Client: The target is Gene product 88 domain-containing protein: MLTTLQNKPQNNYKPVKNLLSKGSTNAKTIKNDLETFILYMAPSDLSGFNVCPFASKGCIKGCLNTAGMGIFSNVQLARINKTKFWGYDRFNFYIQLANELLKIHDKAIKKGIKIAIRLNGTSDIDHLDLLRRYSGIDFLETFYDNLLFYDYTPNPNYIKKYQNSNYKLTFSRKEDNEQKCIDILNDGGNVAVVFANELPQFWHGFKVINGDDTDLRYFDPENVVIGLYAKGKAKKDQTGFVVR
My starting minibinder is: DLEKEIEELLDKIDKSDKLSISELLKIFKKAAKFAEENGENHEDSLFFLKIRDFIREAAKEAAKKSKNSISPEQKEKLRELVKEIGEELKKKLE

Predicted starting complex, target first:
């Protein structure tokens, strides 16, 4: 039955025309002041591939697929197809992603503008490293004048790896990493925290700014807490992912 | 088929007035496919790694000049790399 169905190899997903999505098609990024492109992927229970290895139970319950436009069926199918592409044909995935970024860069140069790129819209993969590995192109060091790379990550190793680079990373607080958040803030980094109700003025002595006004973390001041309001299932969180 | 594939790549390189970074990625895809058809993981192939390093340097140079194509000098280097790949793969098939 499995051999006759062929439902396990690369034939189990549609060809992907565009990996990157315009931010104007997403509720979180439509508020960005700058043209933004985002790569969205699907969770493991839908795709069979784990794209968020540092996800916590509270993080999974509270954030990823219950907010924004991710609940529409054609959006879900596109994310599943992209994630299966990544899992089954990783080399060609990054060749296509590299080509899409090159086209975006050409646009930025022609218009004399900067364009924001968020490679981990719904994932936590070191895409910039894999782009270098599979395409040879280091987009971060090569195109830093016009392509502005940013992301959230709960992975402290990415924070350390990229802390002296143009990849603007914001560390995501979870129920099980609060001391790491404090350590990163003390080291001059930024941390995102989900709050149940109102945003405090300070969290552990660091200024809290409103993070719901825009998704565009690239231009945040240094050494702040990005305050986010609990949304969707996160409003009911009992794991400690949401600060009360 | 090896000699034909290498000759086709060299001819494509020679006929291109300007070879874009995107065209380099197409050549790189062919090199990776060929390595896999010969039982190699392309990530472990020395010639795959050499073409990857060439692409890294070519993209950096093009970006500094606000261009998306390689220089005539890099075009000749690419041609020599493709020849070396072809010769080494012929030795493996002996």
């Amino acid at each position: 039955m499995l051999t006759t169905l062929q439902n396990k190899p690369q034939n189990n997903y549609k060809p992907v025309k565009n990996l990157l999505s315009k931010g104007s098609t997403n509720a979180k990024t439509i508020k960005n002041d700058l043209e933004t492109f985002i790569l969205y992927m699907a969770p493991s229970d839908l795709s069979g591939f784990n794209v968020c290895p540092f996800a916590s139970k509270g993080c999974i319950k509270g954030c990823l697929n219950t907010a924004g436009m991710g609940i529409f069926s054609n959006v879900q199918l596109a994310r599943i197809n992209k994630t299966k592409f990544w899992g089954y044909d990783r080399f060609n995935f990054y060749i296509q992603l590299a080509n899409e970024l090159l086209k975006i860069h050409d646009k930025a140069i022609k218009k004399g503008i900067k364009i924001a790129i968020r490679l981990n819209g719904t994932s936590d993969i070191d895409h910039l490293d894999l782009l270098r590995r599979y395409s040879g192109i280091d987009f971060l060091e090569t195109f830093y004048d016009n392509l502005l790379f940013y992301d959230y990550t709960p992975n402290p190793n990415y924070i350390k790896k990229y802390q002296n680079s143009n990849y603007k990373l914001t560390f995501s607080r979870k129920e099980d990493n609060e001391q790491k958040c404090i350590d990163i803030l003390n080291d001059g980094g930024n941390v995102a925290v989900v709050f149940a109700n109102e945003l405090p003025q300070f969290w552990h002595g660091f200024k809290v700014i409103n993070g719901d006004d825009t998704d565009l973390r690239y231009f945040d001041p240094e050494n702040v807490v990005i305050g986010l309001y609990a949304k969707g299932k996160a409003k009911k969180d009992q794991t400690g992912f949401v600060v009360r | 088929d090896l000699e034909k594939e290498i000759e086709e790549l060299l001819d494509k390189i020679d006929k291109s007035d300007k070879l874009s970074i995107s065209e380099l990625l197409k050549i790189f895809k062919k090199a990776a496919k060929f390595a896999e058809e010969n039982g190699e993981n392309h990530e472990d192939s020395l010639f795959f790694l050499k073409i990857r390093d060439f692409i890294r340097e070519a993209a950096k140079e093009a970006a500094k000049k606000s261009k998306n194509s390689i220089s005539p000098e890099q075009k000749e280097k690419l041609r020599e790399l493709v020849k070396e790949i072809g010769e080494e793969l012929k030795k493996k098939l002996e």

Consultant: All structures and outcomes here are computed predictions, and real binding may differ.

Client: What happens with E to F at position 43 plus R to N at position 52? The binder's loop residue E43 forms a salt bridge with target R133 and a hydrogen bond with Y134. Its R52, in helix 3, hydrogen-bonds to the R133 backbone and lies against R133 and G136.

Consultant: This mutant is predicted to impair binding, so the starting design remains the reference. F43 rests on target L2, F91 and Y134, while binder K29 and H42 lose F91. N52 keeps the backbone bond but not the packing, perhaps being too short. Either swap could be responsible.

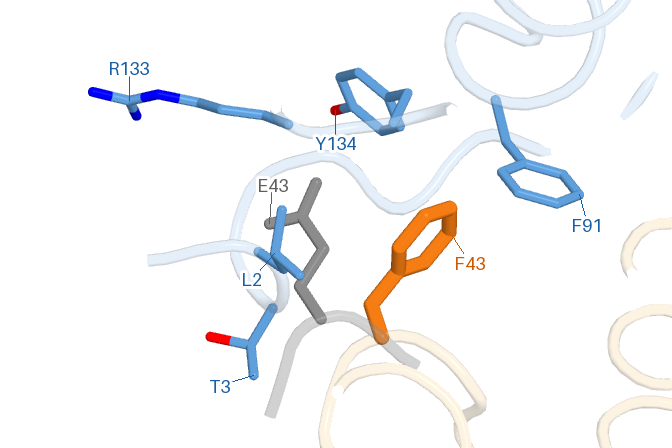
E to F at position 43 near target F91, R133 and Y134, with the old side chain gray, the new one orange and target residues blue. These views use one predicted model apiece and draw its polar contacts as dashes; the description keeps to bonds found in a majority of the models.

Client: What about K to N at position 60, in helix 3, where the lysine pairs with target E141?

Consultant: Predicted binding is about the same. N60 hydrogen-bonds to target T142, and binder E36 picks up target L5, which may offset the lost salt bridge.

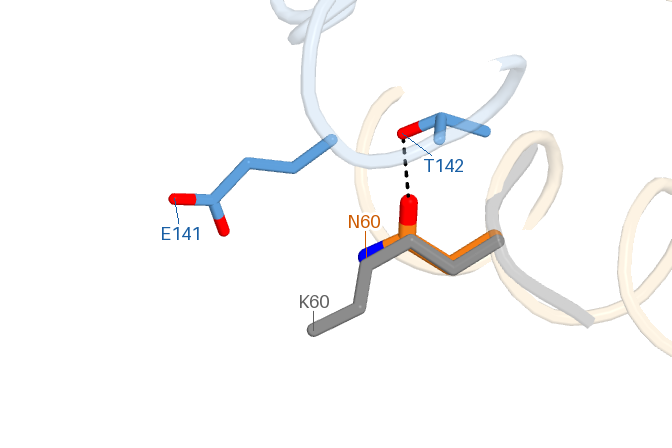
K to N at position 60, beside target E141 and T142.

Client: And replacing that same partner of E141 another way, K to H at position 60?

Consultant: The model again sees no real change. H60 only grazes target T142, so the salt bridge seems dispensable even without a substitute hydrogen bond. The reference keeps K60.

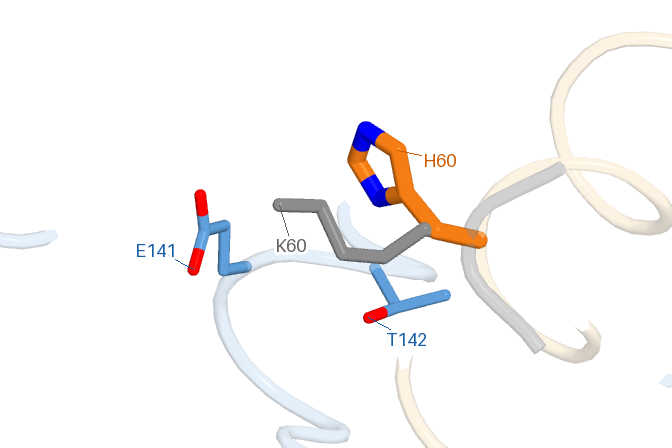
K to H at position 60, with target E141 and T142.

Client: Suppose R to N at position 52 comes with A to L at position 59. R52 holds target R133 and G136, and A59, also in helix 3, sits against I137.

Consultant: That mutant is far less likely to bind, by the model, and is dropped. It has no reliable placement on the target, so there are no contacts to read. Leucine may crowd a spot where alanine fits, but its effect cannot be separated from that of N52.

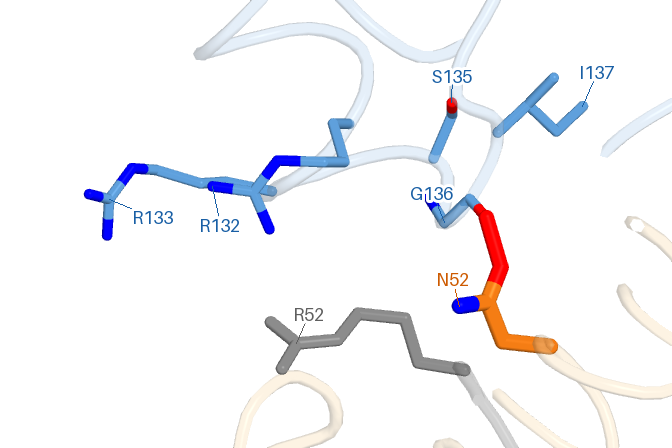
R to N at position 52, with target R133, G136 and I137.

Client: How does E to S at position 43 fare alone, given the glutamate's bonds to target R133 and Y134?

Consultant: It is predicted to leave binding much as it is. S43 makes no lasting contact, while binder R56 gains target G136 and K29 loses F91. The glutamate's bonds probably add little, as is common where water competes for polar groups.

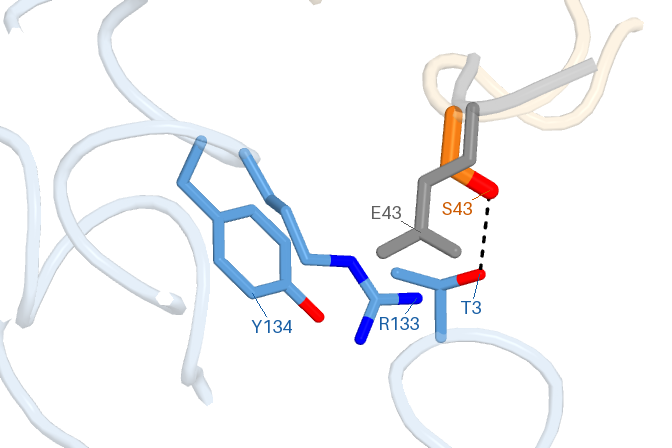
E to S at position 43, near target R133 and Y134.

Client: And E to A at position 43, leaving no polar side chain for target R133 and Y134?

Consultant: By the model, it is about as likely to bind as the reference. A43 has no steady partner either; binder L25 gains target L102, and K29 again loses F91. This loop position seems not to need polarity, though the reference stays as it is.

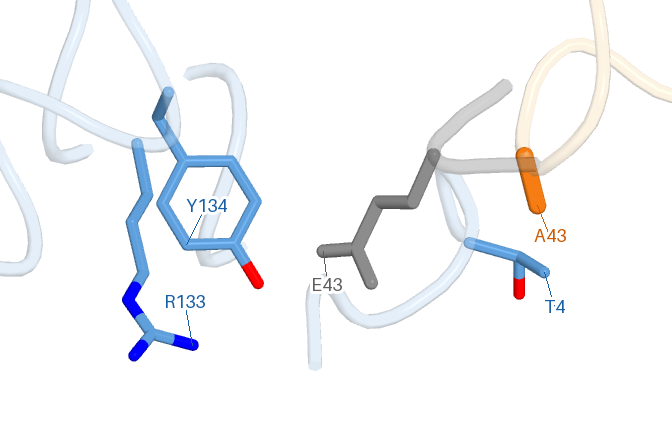
E to A at position 43, near target R133 and Y134.

Client: What of R to L at position 52? The arginine bonds to the target's R133 backbone and covers G136.

Consultant: No appreciable change in binding is predicted, and R52 stays. L52 lies against target S135 and G136 without the hydrogen bond. Binder F28 loses S135, K29 loses I95, and E43 loses its salt bridge. Leucine and arginine both reach G136, so packing there may matter more than charge.

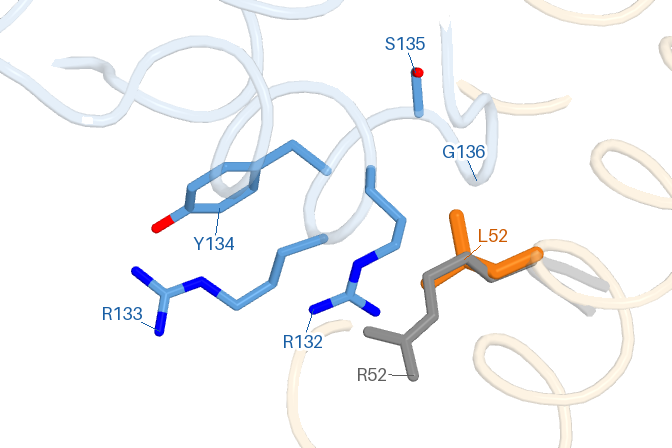
R to L at position 52, with target R133, S135 and G136.

Client: In helix 2, binder I21 leans on target L102. What does I to T at position 21 do?

Consultant: The swap is predicted to impair binding and is not kept. T21 still meets L102, but binder K29 comes away from target F91 and I95. Threonine is smaller and more polar, so it probably makes a poorer partner for leucine and may seat the helix less well.

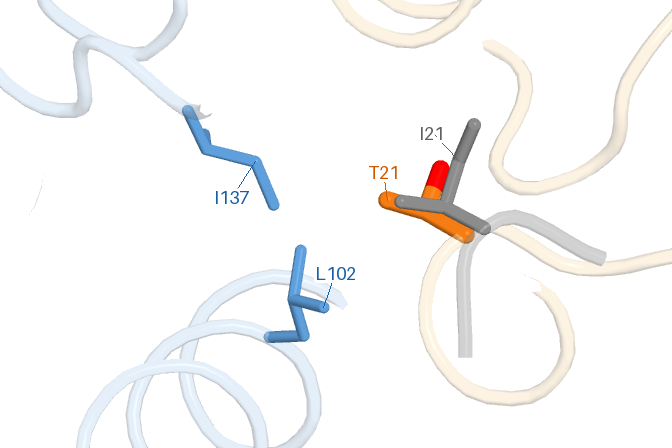
I to T at position 21, with target L102 and I137.

Client: What if the charge facing target R133 and Y134 is reversed, with E to R at position 43?

Consultant: Expected binding hardly moves, and neither does the reference. R43 hydrogen-bonds to Y134 and rests against it, while binder R56 gains target G136. Tolerance of either charge suggests again that the salt bridge counts for little.

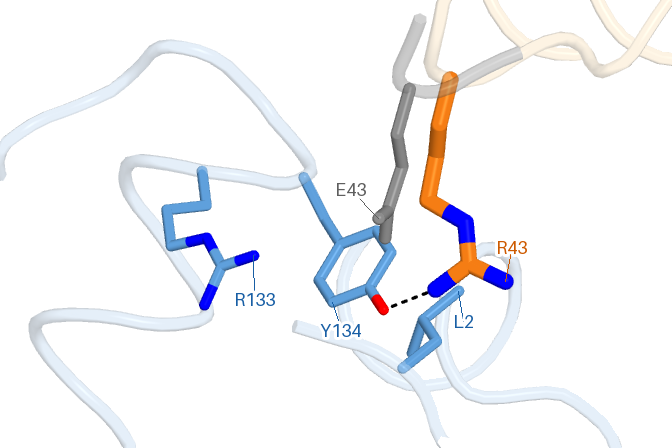
E to R at position 43, beside target R133 and Y134.

Client: How about K to N at position 33, in helix 2, with E to I at position 40, in a loop? Neither original residue has a steady target contact.

Consultant: Together they are predicted to improve binding, and this mutant becomes the reference. N33 brushes target F91 and N92, while I40 has no lasting partner. Binder F28 loses S135, F48 loses F91, and E43 loses its salt bridge. The contacts don't explain the gain, and neither swap can be credited alone.

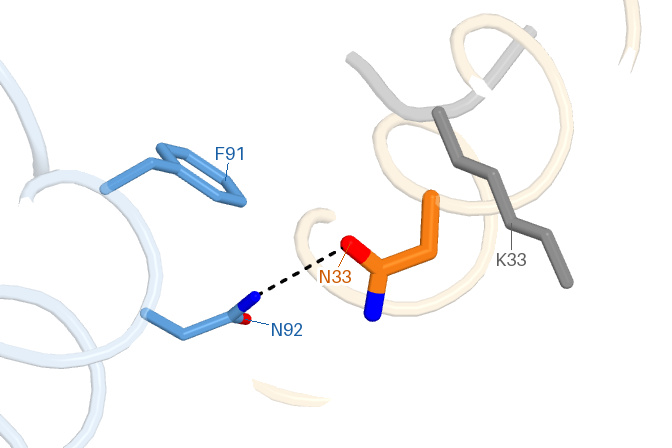
K to N at position 33, near target F91 and N92.

Client: On that reference, what about D to E at position 44, a loop residue with no stable hold on the target?

Consultant: The prediction is essentially unchanged, so D44 stays. E44 has the same charge and finds no steady partner, which likely explains why.

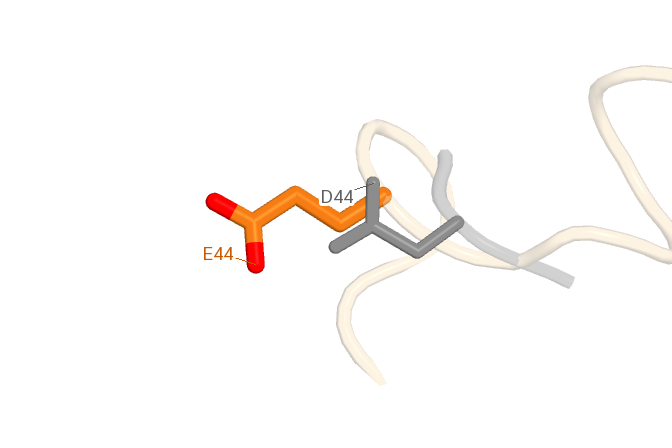
D to E at position 44, with no target residue close enough to draw.

Client: Binder N33 only skims target F91 and N92. What about N to L at position 33?

Consultant: Binding is predicted to hold level, and N33 is retained. L33 settles against target L5 instead, suggesting that the earlier gain does not require asparagine specifically.

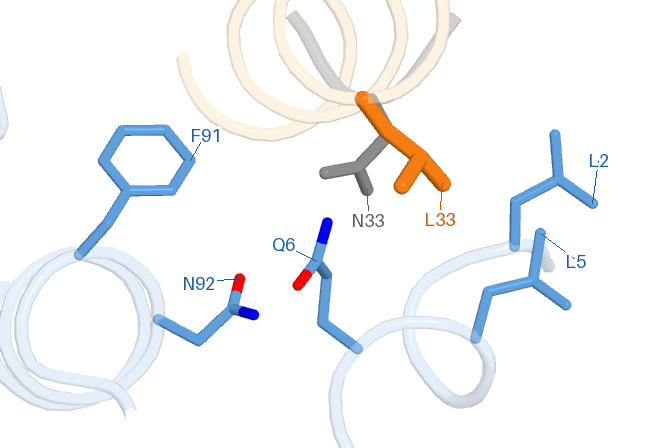
N to L at position 33, with target L5, F91 and N92.

Client: Consider E to R at position 43 with A to L at position 63. E43 now just grazes target Y134, and A63, in helix 3, nestles against T142 and F143.

Consultant: The model makes this mutant less likely to bind, so it is set aside. R43 lightly touches target D89 and F91, and L63 keeps T142 but loses F143, although binder F48 gains F91 and R56 sits closer on G136. Since R43 alone is neutral on the starting design, leucine's bulk is the likelier cause, but the reference differs, so that is uncertain.

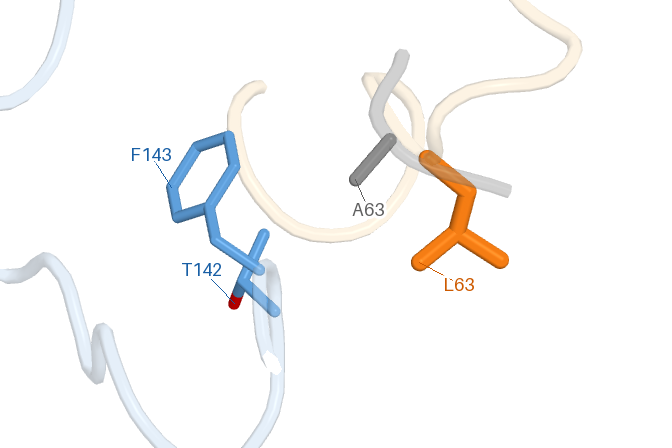
A to L at position 63, beside target T142 and F143.

Client: What about R to G at position 56, in helix 3? The arginine pairs with target E141 in the starting design, but in the reference it only brushes G136.

Consultant: Predicted binding improves, making this the new reference. G56 has just light contact with target G136 and I137, which does not account for the gain. Removing a long side chain might ease the approach to that target loop, even though glycine usually destabilizes helices.

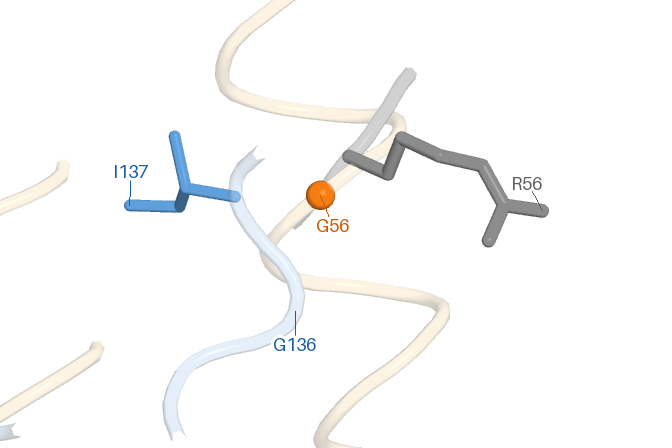
R to G at position 56, next to target G136 and I137.

Client: With G56 in place, how does D to E at position 44 fare? The aspartate still has no steady partner.

Consultant: It is no more or less likely to bind, by the model, and is not adopted. E44 now reaches target M1, but a chain end is often mobile and probably offers little grip.

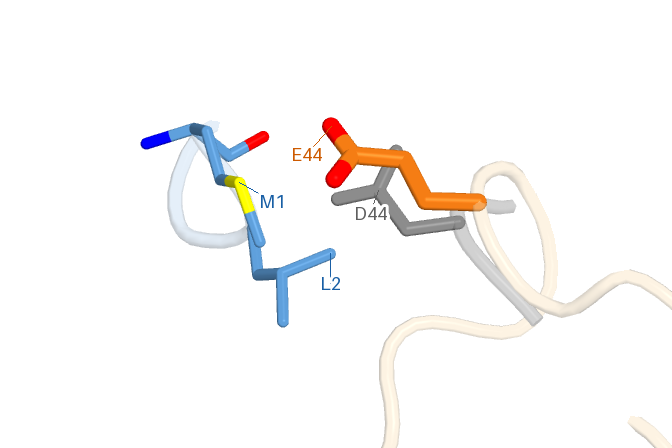
D to E at position 44, near target M1 and L2.

Client: And A to S at position 59, where the binder's alanine rests on target I137?

Consultant: That is predicted to make little difference, so A59 remains. S59 still sits on I137, though binder N68 loses its packing against target D106. Serine is probably small enough to fit the same space.

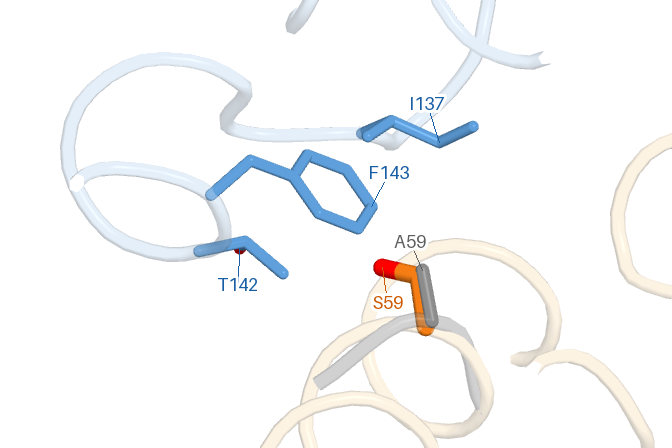
A to S at position 59, with target I137, T142 and F143.

Client: Which design comes out best overall?

Consultant: The one carrying K to N at position 33, E to I at position 40 and R to G at position 56. It is predicted to bind better than the start, with a confidently modelled interface: DLEKEIEELLDKIDKSDKLSISELLKIFKKAANFAEENGINHEDSLFFLKIRDFIGEAAKEAAKKSKNSISPEQKEKLRELVKEIGEELKKKLE

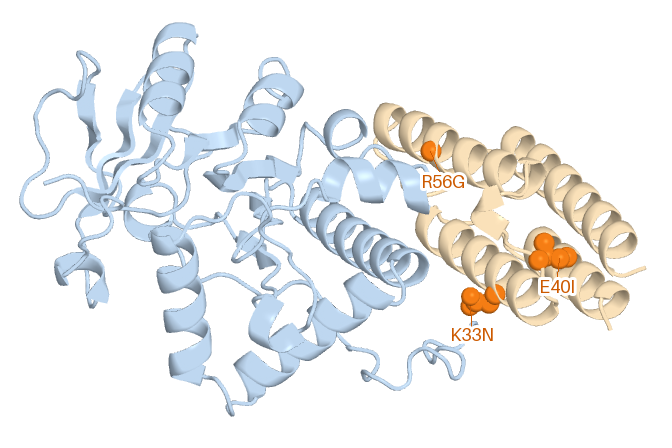
The final complex, with the target pale blue, the binder pale orange and side chains that differ from the start as orange spheres.

Client: So what does this target want from a binder?

Consultant: The predictions favor a hydrophobic face on helix 2. Binder I21 meets target L102, L25 lies among I95, A98, N99, S135 and I137, and F28, K29, A32 and the loop's H42 cover F91 and I95 between them. Binder S22 and N68 add hydrogen bonds to target N99 and D106. Of these positions, only 21 is varied, and isoleucine is preferred to threonine.

Along helix 3, they favor a close fit to the target's loop around G136 and I137. That means arginine or leucine at binder position 52, glycine over arginine at 56, and small residues at 59 and 63, the latter facing target T142 and F143. Binder I55 also rests on I137, though it is never varied. The salt bridges from binder positions 43 and 60 look optional, and N33 with I40 is supported only as a pair.

Avoid threonine at 21, and be wary of leucine at 59 or 63, asparagine at 52 and phenylalanine at 43, remembering that those four are predicted to impair binding only as parts of double swaps.